Researcher: The antibody Fv covers a patch of strands, loops and adjoining helix on TusA, a sulfur carrier protein from Actinobacillus pleuropneumoniae serotype 5b. Numbering runs sequentially along each chain.

The target is: MTDIKIDQTLDTLGLRCPEPVMLTRKTIRNMAEGEVLLIVADDPATTRDISSFCEFMDHQLLNSETENTPYRYWVKKGL

The starting design is: VH: QVQLQESGPGLVKPSQTLSLTCSFSGFSASTPVIQLGWIRQPSGKGLEWLAYIFNDDFKLYNPSLKSRLTISKDTSKNQVSLKITSVTAADTAVYFCARRDFTPTRYWGQGTLVTVSS VL: DIQMTQSTSSLSASVGDRVTITCRASQRISSRLAWYQQKPGKAVKLLIYYASKLQSGVPSRFSGSGSGTDYTLTISSLQQEDFATYFCQQQLLIPGTFGQGTKLEIK

Folding the sequences together gives this model.
Amino acid sequence: MTDIKIDQTLDTLGLRCPEPVMLTRKTIRNMAEGEVLLIVADDPATTRDISSFCEFMDHQLLNSETENTPYRYWVKKGL
Amino acid sequence: QVQLQESGPGLVKPSQTLSLTCSFSGFSASTPVIQLGWIRQPSGKGLEWLAYIFNDDFKLYNPSLKSRLTISKDTSKNQVSLKITSVTAADTAVYFCARRDFTPTRYWGQGTLVTVSS
Amino acid sequence: DIQMTQSTSSLSASVGDRVTITCRASQRISSRLAWYQQKPGKAVKLLIYYASKLQSGVPSRFSGSGSGTDYTLTISSLQQEDFATYFCQQQLLIPGTFGQGTKLEIK
Repeated sequence: MTDIKIDQTLDTLGLRCPEPVMLTRKTIRNMAEGEVLLIVADDPATTRDISSFCEFMDHQLLNSETENTPYRYWVKKGL
Repeated sequence: QVQLQESGPGLVKPSQTLSLTCSFSGFSASTPVIQLGWIRQPSGKGLEWLAYIFNDDFKLYNPSLKSRLTISKDTSKNQVSLKITSVTAADTAVYFCARRDFTPTRYWGQGTLVTVSS
Repeated sequence: DIQMTQSTSSLSASVGDRVTITCRASQRISSRLAWYQQKPGKAVKLLIYYASKLQSGVPSRFSGSGSGTDYTLTISSLQQEDFATYFCQQQLLIPGTFGQGTKLEIK
């Protein structure tokens, strides 16, 4: 896949809604604008929840790999 | 019964590449939510996470060592391997093969000592 | 990086004692914490995960607690076989960093 720089990687394996999104929010809050968070997950709800989170919080979902577990989301922090 | 067994060179000279192999049994490498990988412990020191490989070949490396590490697996042989390039004395350690289930490292091998020395 | 600090490097205790080993994270880790037991010449053994859940096959005298940045491993009645080094590990951010270890010595 693309050569995306990753600044932090968040491990949410074994967690279920709403925990992966809650941890994503806590983690990205402590990151600088423009930094990239990789989220690793196995809850199917994250395929919709992470995308919705990025939309509402004005973050950019750069890429996702959701065809097979583990699901992975590259999120760039916005303002 | 899950078993992990490390195999390594014992002694490696500085600047060479360290190659490690872990043979495993008692589970399928294609099982979702497991990762196979490597942790090391220098003599008298703490544990250091090195790399994990996922069932679909996605790889995560310790960022401080990423430029020198390569992890791979061979599912037909039930093996996971690690290479560390340009070794120095700081790479002398006991190297453990490990399996993560979800998040915790649930299974560990017995470890293999690798010494980097002239 | 999340730093994990075990402020005590070594403890001495007698068989039957209640022992508490502490671990502090440099930031909140949402109970994403594991405890391991290491004995010389043996594979490392998982004791506790998610701060408080006992791994299958681990004696019930072991327990974990804590939240936020402060976590503890407790052995309610120390046995001779519990002489070992104990490590914590945070599992929120990769790399999952380990504490320096606490060596438990029997008096």

Modeller: All structures and outcomes here are computed rather than measured, with each effect resting on how a predicted interface scores. Initially, the light chain pairs with the backbone of target Thr9 and Asp11, while heavy-chain Arg100 and light-chain Arg32 form salt bridges with that aspartate.

Researcher: What happens with aspartate in place of heavy-chain Arg100?

Modeller: It is predicted to impair binding. The salt bridge to target Asp11 disappears, and aspartate finds no steady contact. An acid probably suits this acidic neighbour poorly, so arginine stays.

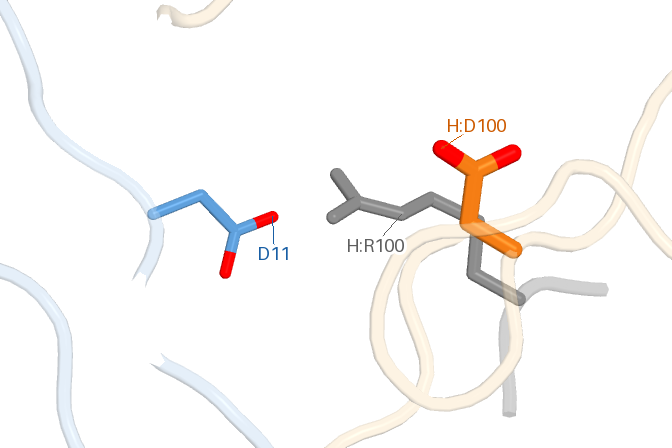
Aspartate in place of heavy-chain Arg100, with the old side chain gray, the new one orange and target Asp11 blue. Only one of the repeated predictions is pictured each time, with dashes for its possible hydrogen bonds; the discussion ignores those that don't recur across predictions.

Researcher: And serine in place of heavy-chain Pro32?

Modeller: The calculation slightly favors it. Proline only grazes target Thr69, whereas serine hydrogen-bonds to it, which may explain the small gain. This variant becomes the working design, the reference for comparisons until it is bettered.

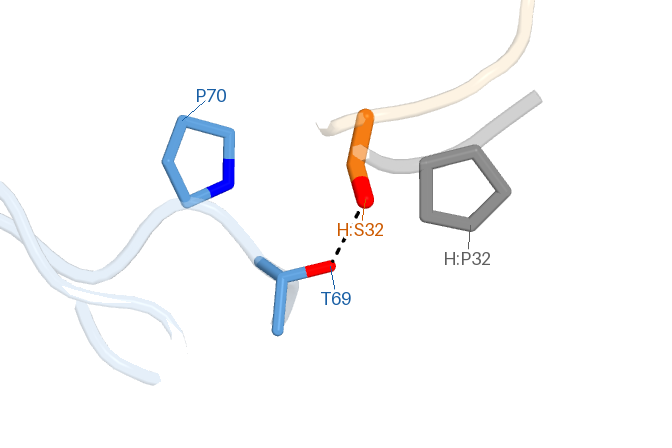
Serine in place of heavy-chain Pro32, with target Thr69 and Pro70.

Researcher: What about tyrosine in place of heavy-chain Phe58?

Modeller: This variant is disfavored. Both rings lie against target Arg72, and tyrosine also reaches target Leu38. Elsewhere, light-chain Arg28 gains a backbone hydrogen bond with target Lys26 but brings like charges together. These mixed changes offer no clear explanation, and the working design stands.

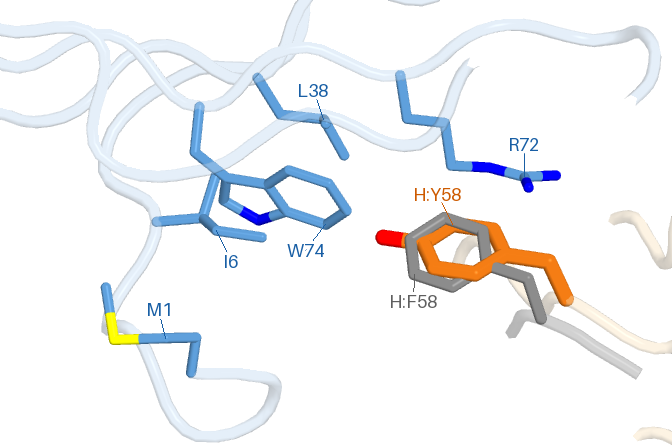
Tyrosine in place of heavy-chain Phe58, with target Leu38, Arg72 and Trp74.

Researcher: Suppose tyrosine in place of heavy-chain Phe58 comes with tyrosine in place of light-chain Leu92?

Modeller: Together they are predicted to improve binding, and both are kept. Light-chain Tyr92 preserves leucine's packing against target Leu10 and Leu23 and its backbone bond with Asp11, adding a hydrogen bond to target Thr27. Heavy-chain Tyr58 meets target Pro70 as well as Arg72, while heavy-chain Ser32 loses its hydrogen bond. Since heavy-chain Tyr58 alone is disfavored, the light-chain substitution appears to make the difference.

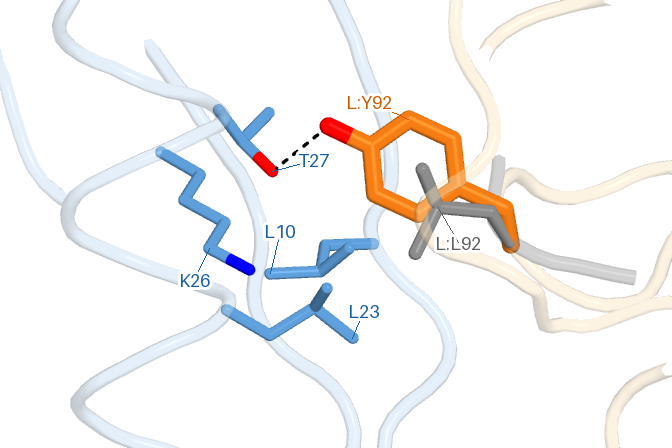
Tyrosine in place of light-chain Leu92, with target Leu10, Leu23, Lys26 and Thr27.

Researcher: How does lysine in place of heavy-chain Val33 fare?

Modeller: It is favored by the calculation and joins the working design. Neither residue touches the target steadily, so the contacts leave the gain unexplained.

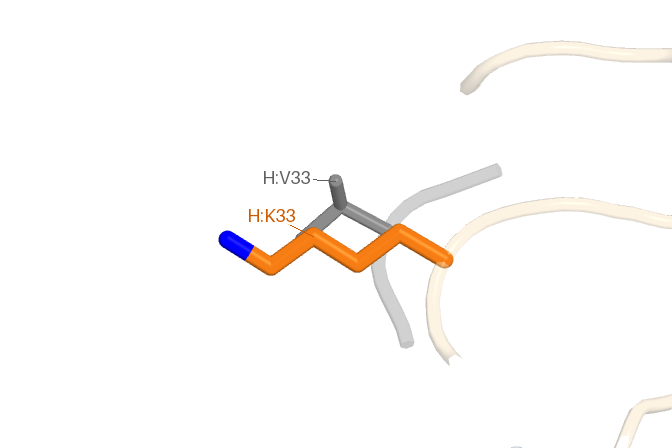
Lysine in place of heavy-chain Val33, with no target residue near enough to draw.

Researcher: What of glycine in place of heavy-chain Gln35, together with leucine in place of light-chain Arg32?

Modeller: Predicted binding is about the same, and neither is adopted. Glycine loses glutamine's faint contact with target Leu13. Leucine gives up arginine's salt bridge and its hydrogen bonds to the backbone of target Asp11 and Leu13, but still meets target Leu15 and adds Leu23. Nonpolar packing may offset the lost polar contacts, though the two substitutions cannot be judged separately.

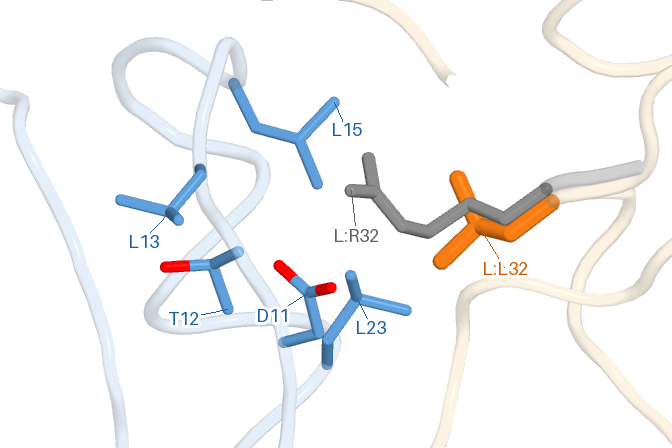
Leucine in place of light-chain Arg32, with target Asp11, Leu13, Leu15 and Leu23.

Researcher: And leucine in place of heavy-chain Ser32?

Modeller: The calculation is essentially indifferent, so serine remains. In the working design serine only brushes target Thr69, and leucine has no lasting contact, suggesting that this position contributes little.

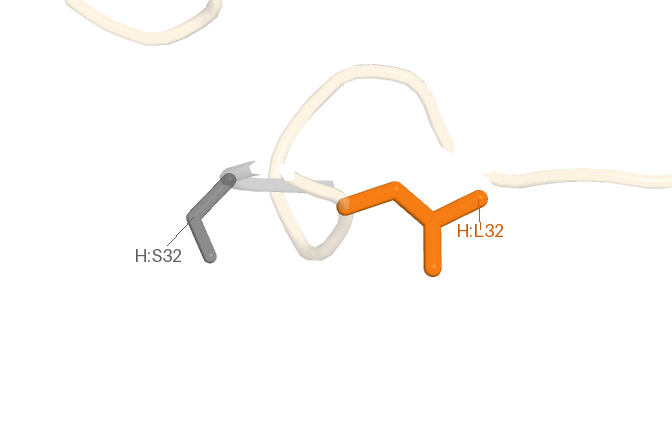
Leucine in place of heavy-chain Ser32, with no target residue close enough to show.

Researcher: What does methionine in place of light-chain Tyr92 do?

Modeller: It is predicted to impair binding and is dropped. The backbone bond with target Asp11 survives, but the packing against target Leu10 and Leu23 and the hydrogen bond to Thr27 go. A flexible side chain without a hydroxyl apparently replaces neither function of the tyrosine.

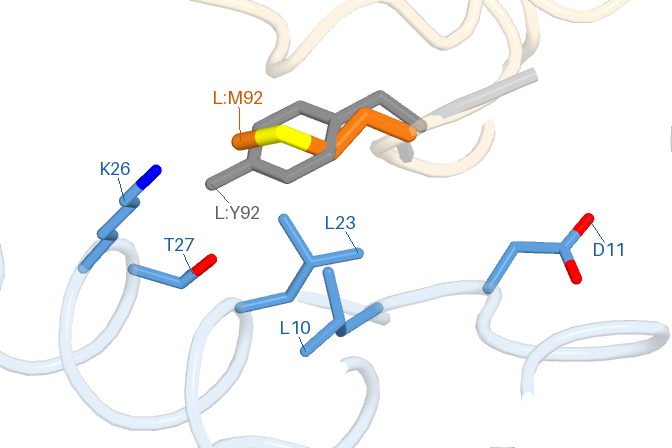
Methionine in place of light-chain Tyr92, with target Leu10, Asp11, Leu23 and Thr27.

Researcher: How about phenylalanine in place of heavy-chain Arg100?

Modeller: That is strongly disfavored, so arginine stays. Arginine pairs with target Asp11 and rests against Leu13, while the ring holds neither contact. Heavy-chain Thr103 and light-chain Arg32 also lose their bonds to the target Leu13 backbone. With aspartate disfavored too, the position seems to need arginine's positive charge and reach.

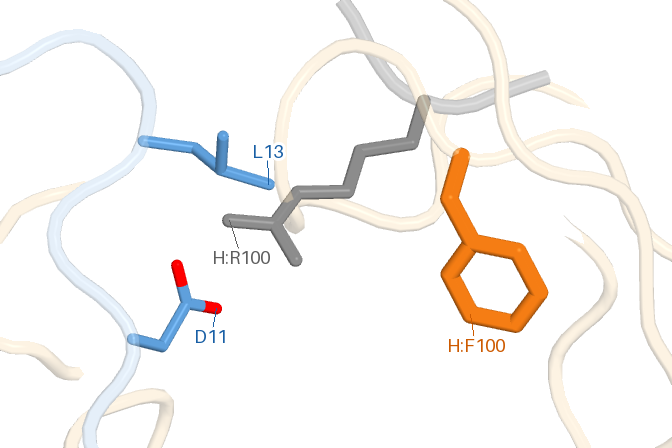
Phenylalanine in place of heavy-chain Arg100, with target Asp11 and Leu13.

Researcher: And histidine in place of light-chain Ile94?

Modeller: This is predicted to impair binding greatly, and isoleucine is retained. Histidine keeps the backbone bond and packing with target Thr9 but loses isoleucine's contact with target Asp11. The salt bridge from light-chain Arg32 and two hydrogen bonds to the target Leu13 backbone also vanish. The branched aliphatic side chain may help seat this whole stretch of the target.

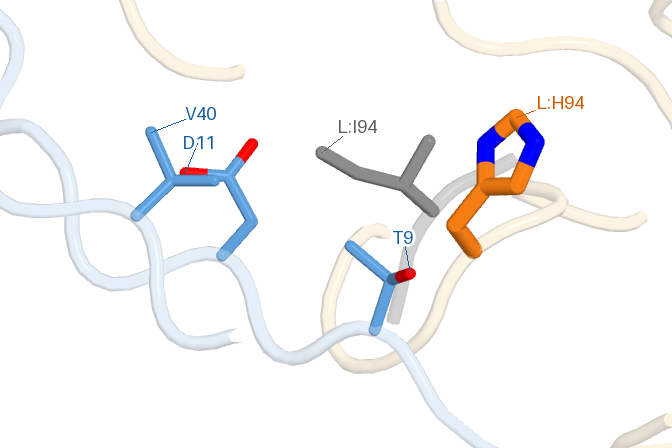
Histidine in place of light-chain Ile94, with target Thr9, Asp11 and Val40.

Researcher: What follows from glutamate in place of light-chain Leu93?

Modeller: The calculation disfavors it heavily, and leucine stays. Glutamate leaves target Leu10 to touch and hydrogen-bond with target Gln8, while light-chain Arg32 loses its salt bridge. The new polar contact probably cannot repay the lost hydrophobic packing, and extra negative charge near target Asp11 may add to the cost.

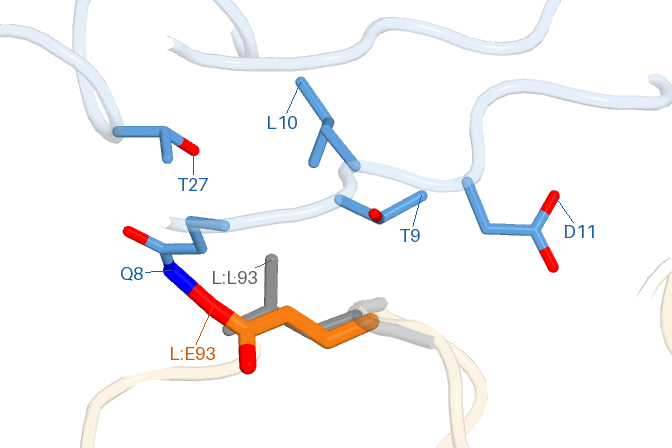
Glutamate in place of light-chain Leu93, with target Gln8, Leu10 and Asp11.

Researcher: What about tyrosine in place of light-chain Arg32?

Modeller: It is strongly disfavored and is not kept. Arginine engages target Asp11, Leu13 and Leu15, but with tyrosine the complex cannot be placed reliably, so the new contacts are unknown. A rigid ring may fit poorly where a flexible chain lies.

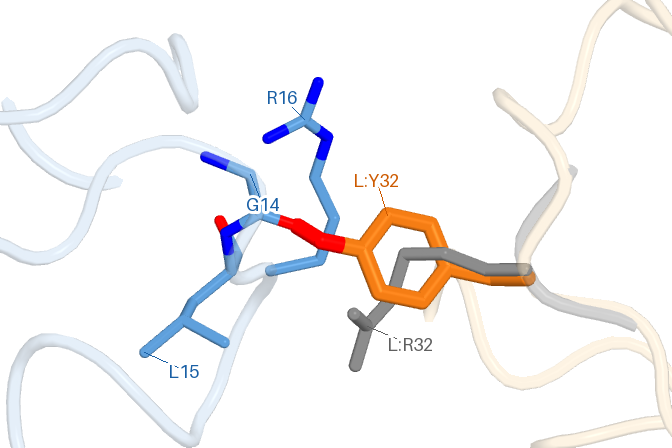
Tyrosine in place of light-chain Arg32, with the old binder overlaid on the new pose beside target Gly14, Leu15 and Arg16.

Researcher: And tyrosine in place of heavy-chain Phe102?

Modeller: Predicted binding hardly changes, and phenylalanine remains. Either ring lies over target Gly14, where the absence of a side chain allows a close approach to the backbone. The added hydroxyl gains no partner.

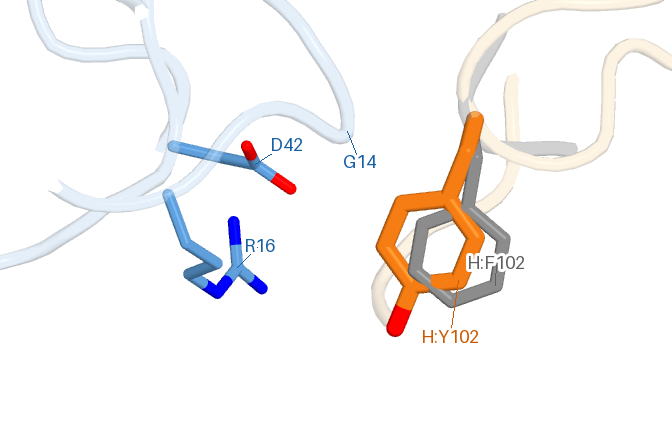
Tyrosine in place of heavy-chain Phe102, with target Gly14, Arg16 and Asp42.

Researcher: How does leucine in place of heavy-chain Thr103 fare?

Modeller: It is predicted to improve binding and enters the working design. Threonine's hydrogen bond to the target Leu13 backbone gives way to packing against target Gly14 and Leu15. Heavy-chain Arg100 now bonds to that backbone, and light-chain Tyr50 meets target Glu19. Light-chain Arg32 loses its salt bridge and its own bond to target Leu13, but better nonpolar coverage of the loop plausibly outweighs this.

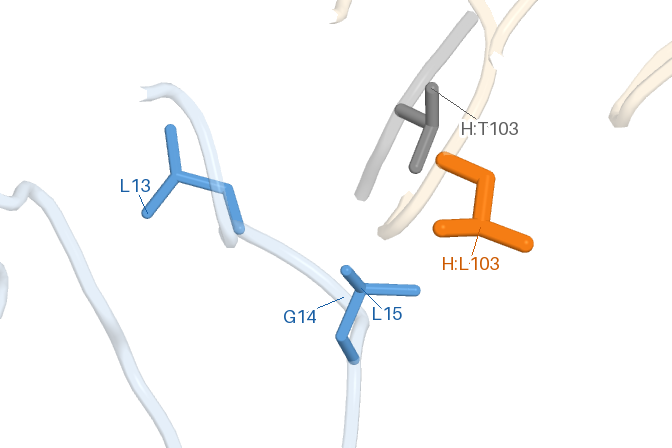
Leucine in place of heavy-chain Thr103, with target Leu13, Gly14 and Leu15.

Researcher: What happens with phenylalanine in place of light-chain Arg32?

Modeller: The calculation strongly disfavors it, so arginine stays. In the working design arginine still bonds to the backbone of target Asp11 and lies against Leu15, whereas the variant yields no trustworthy arrangement. Both rings fare badly here while leucine is tolerated alongside heavy-chain Gly35, which suggests a problem of shape more than charge.

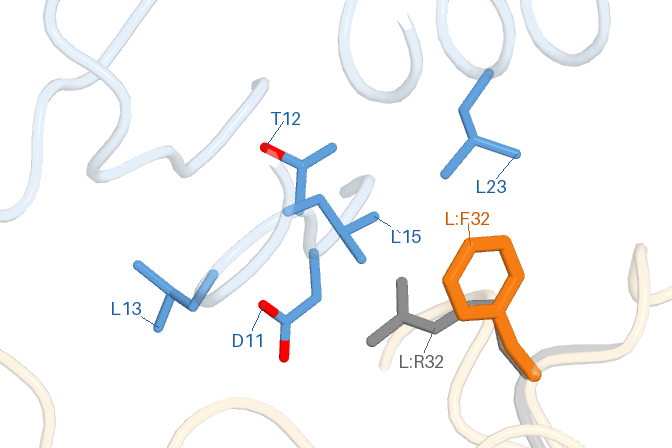
Phenylalanine in place of light-chain Arg32, with target Asp11, Leu13, Leu15 and Leu23.

Researcher: And leucine in place of light-chain Tyr92?

Modeller: This reversal is predicted to impair binding sharply, and tyrosine is kept. Leucine holds the contacts with target Leu10 and the Asp11 backbone, and even regains Leu23, but cannot hydrogen-bond to target Thr27. Heavy-chain Arg100 also lets go of target Leu13, and heavy-chain Tyr58 of target Pro70. Together with the methionine variant, this suggests that tyrosine's reach to the helix helps position the whole Fv.

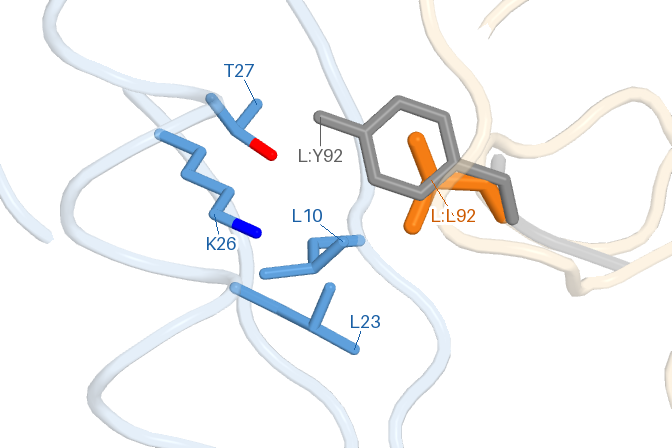
Leucine in place of light-chain Tyr92, with target Leu10, Leu23, Lys26 and Thr27.

Researcher: Which design comes out best overall?

Modeller: The one carrying heavy-chain Ser32, Lys33, Tyr58 and Leu103 with light-chain Tyr92. The calculation favors it over the start by a wide margin, and its interface is confidently predicted.

Its sequence is: VH: QVQLQESGPGLVKPSQTLSLTCSFSGFSASTSKIQLGWIRQPSGKGLEWLAYIFNDDYKLYNPSLKSRLTISKDTSKNQVSLKITSVTAADTAVYFCARRDFLPTRYWGQGTLVTVSS VL: DIQMTQSTSSLSASVGDRVTITCRASQRISSRLAWYQQKPGKAVKLLIYYASKLQSGVPSRFSGSGSGTDYTLTISSLQQEDFATYFCQQQYLIPGTFGQGTKLEIK

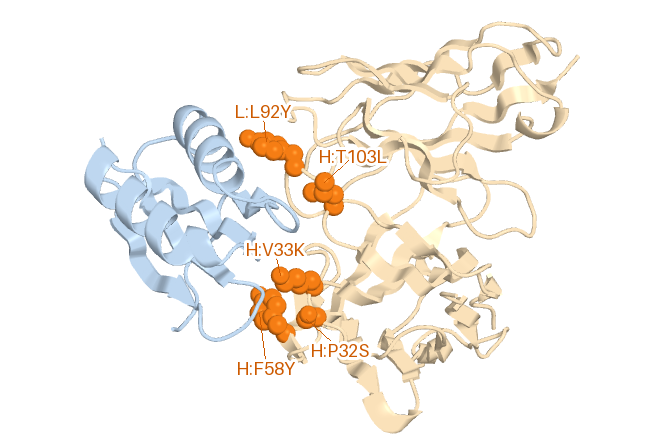
The whole final complex, with the target pale blue, the binder pale orange and side chains that differ from the start as orange spheres.

Researcher: So what does this target want from a binder?

Modeller: The predictions favor a grip centred on target Thr9 through Leu15. Along the strand, they favor backbone pairing supported by aliphatic side chains at light-chain Leu93 and Ile94, with light-chain Tyr92 covering target Leu10 and hydrogen-bonding to Thr27. Target Asp11 is best met by the long, positive heavy-chain Arg100. The following loop suits an aromatic ring at heavy-chain position 102, hydrophobic heavy-chain Leu103 and flexible light-chain Arg32.

Heavy-chain position 32 is tolerant, and heavy-chain Tyr58 has no demonstrated benefit alone. Heavy-chain Lys33 is favored for unclear reasons, despite ending up near the like charge of target Arg16.

The predictions argue against acidic or aromatic replacements for heavy-chain Arg100. On the light chain, they disfavor aromatic rings at position 32, leucine or methionine at 92, glutamate at 93 and histidine at 94.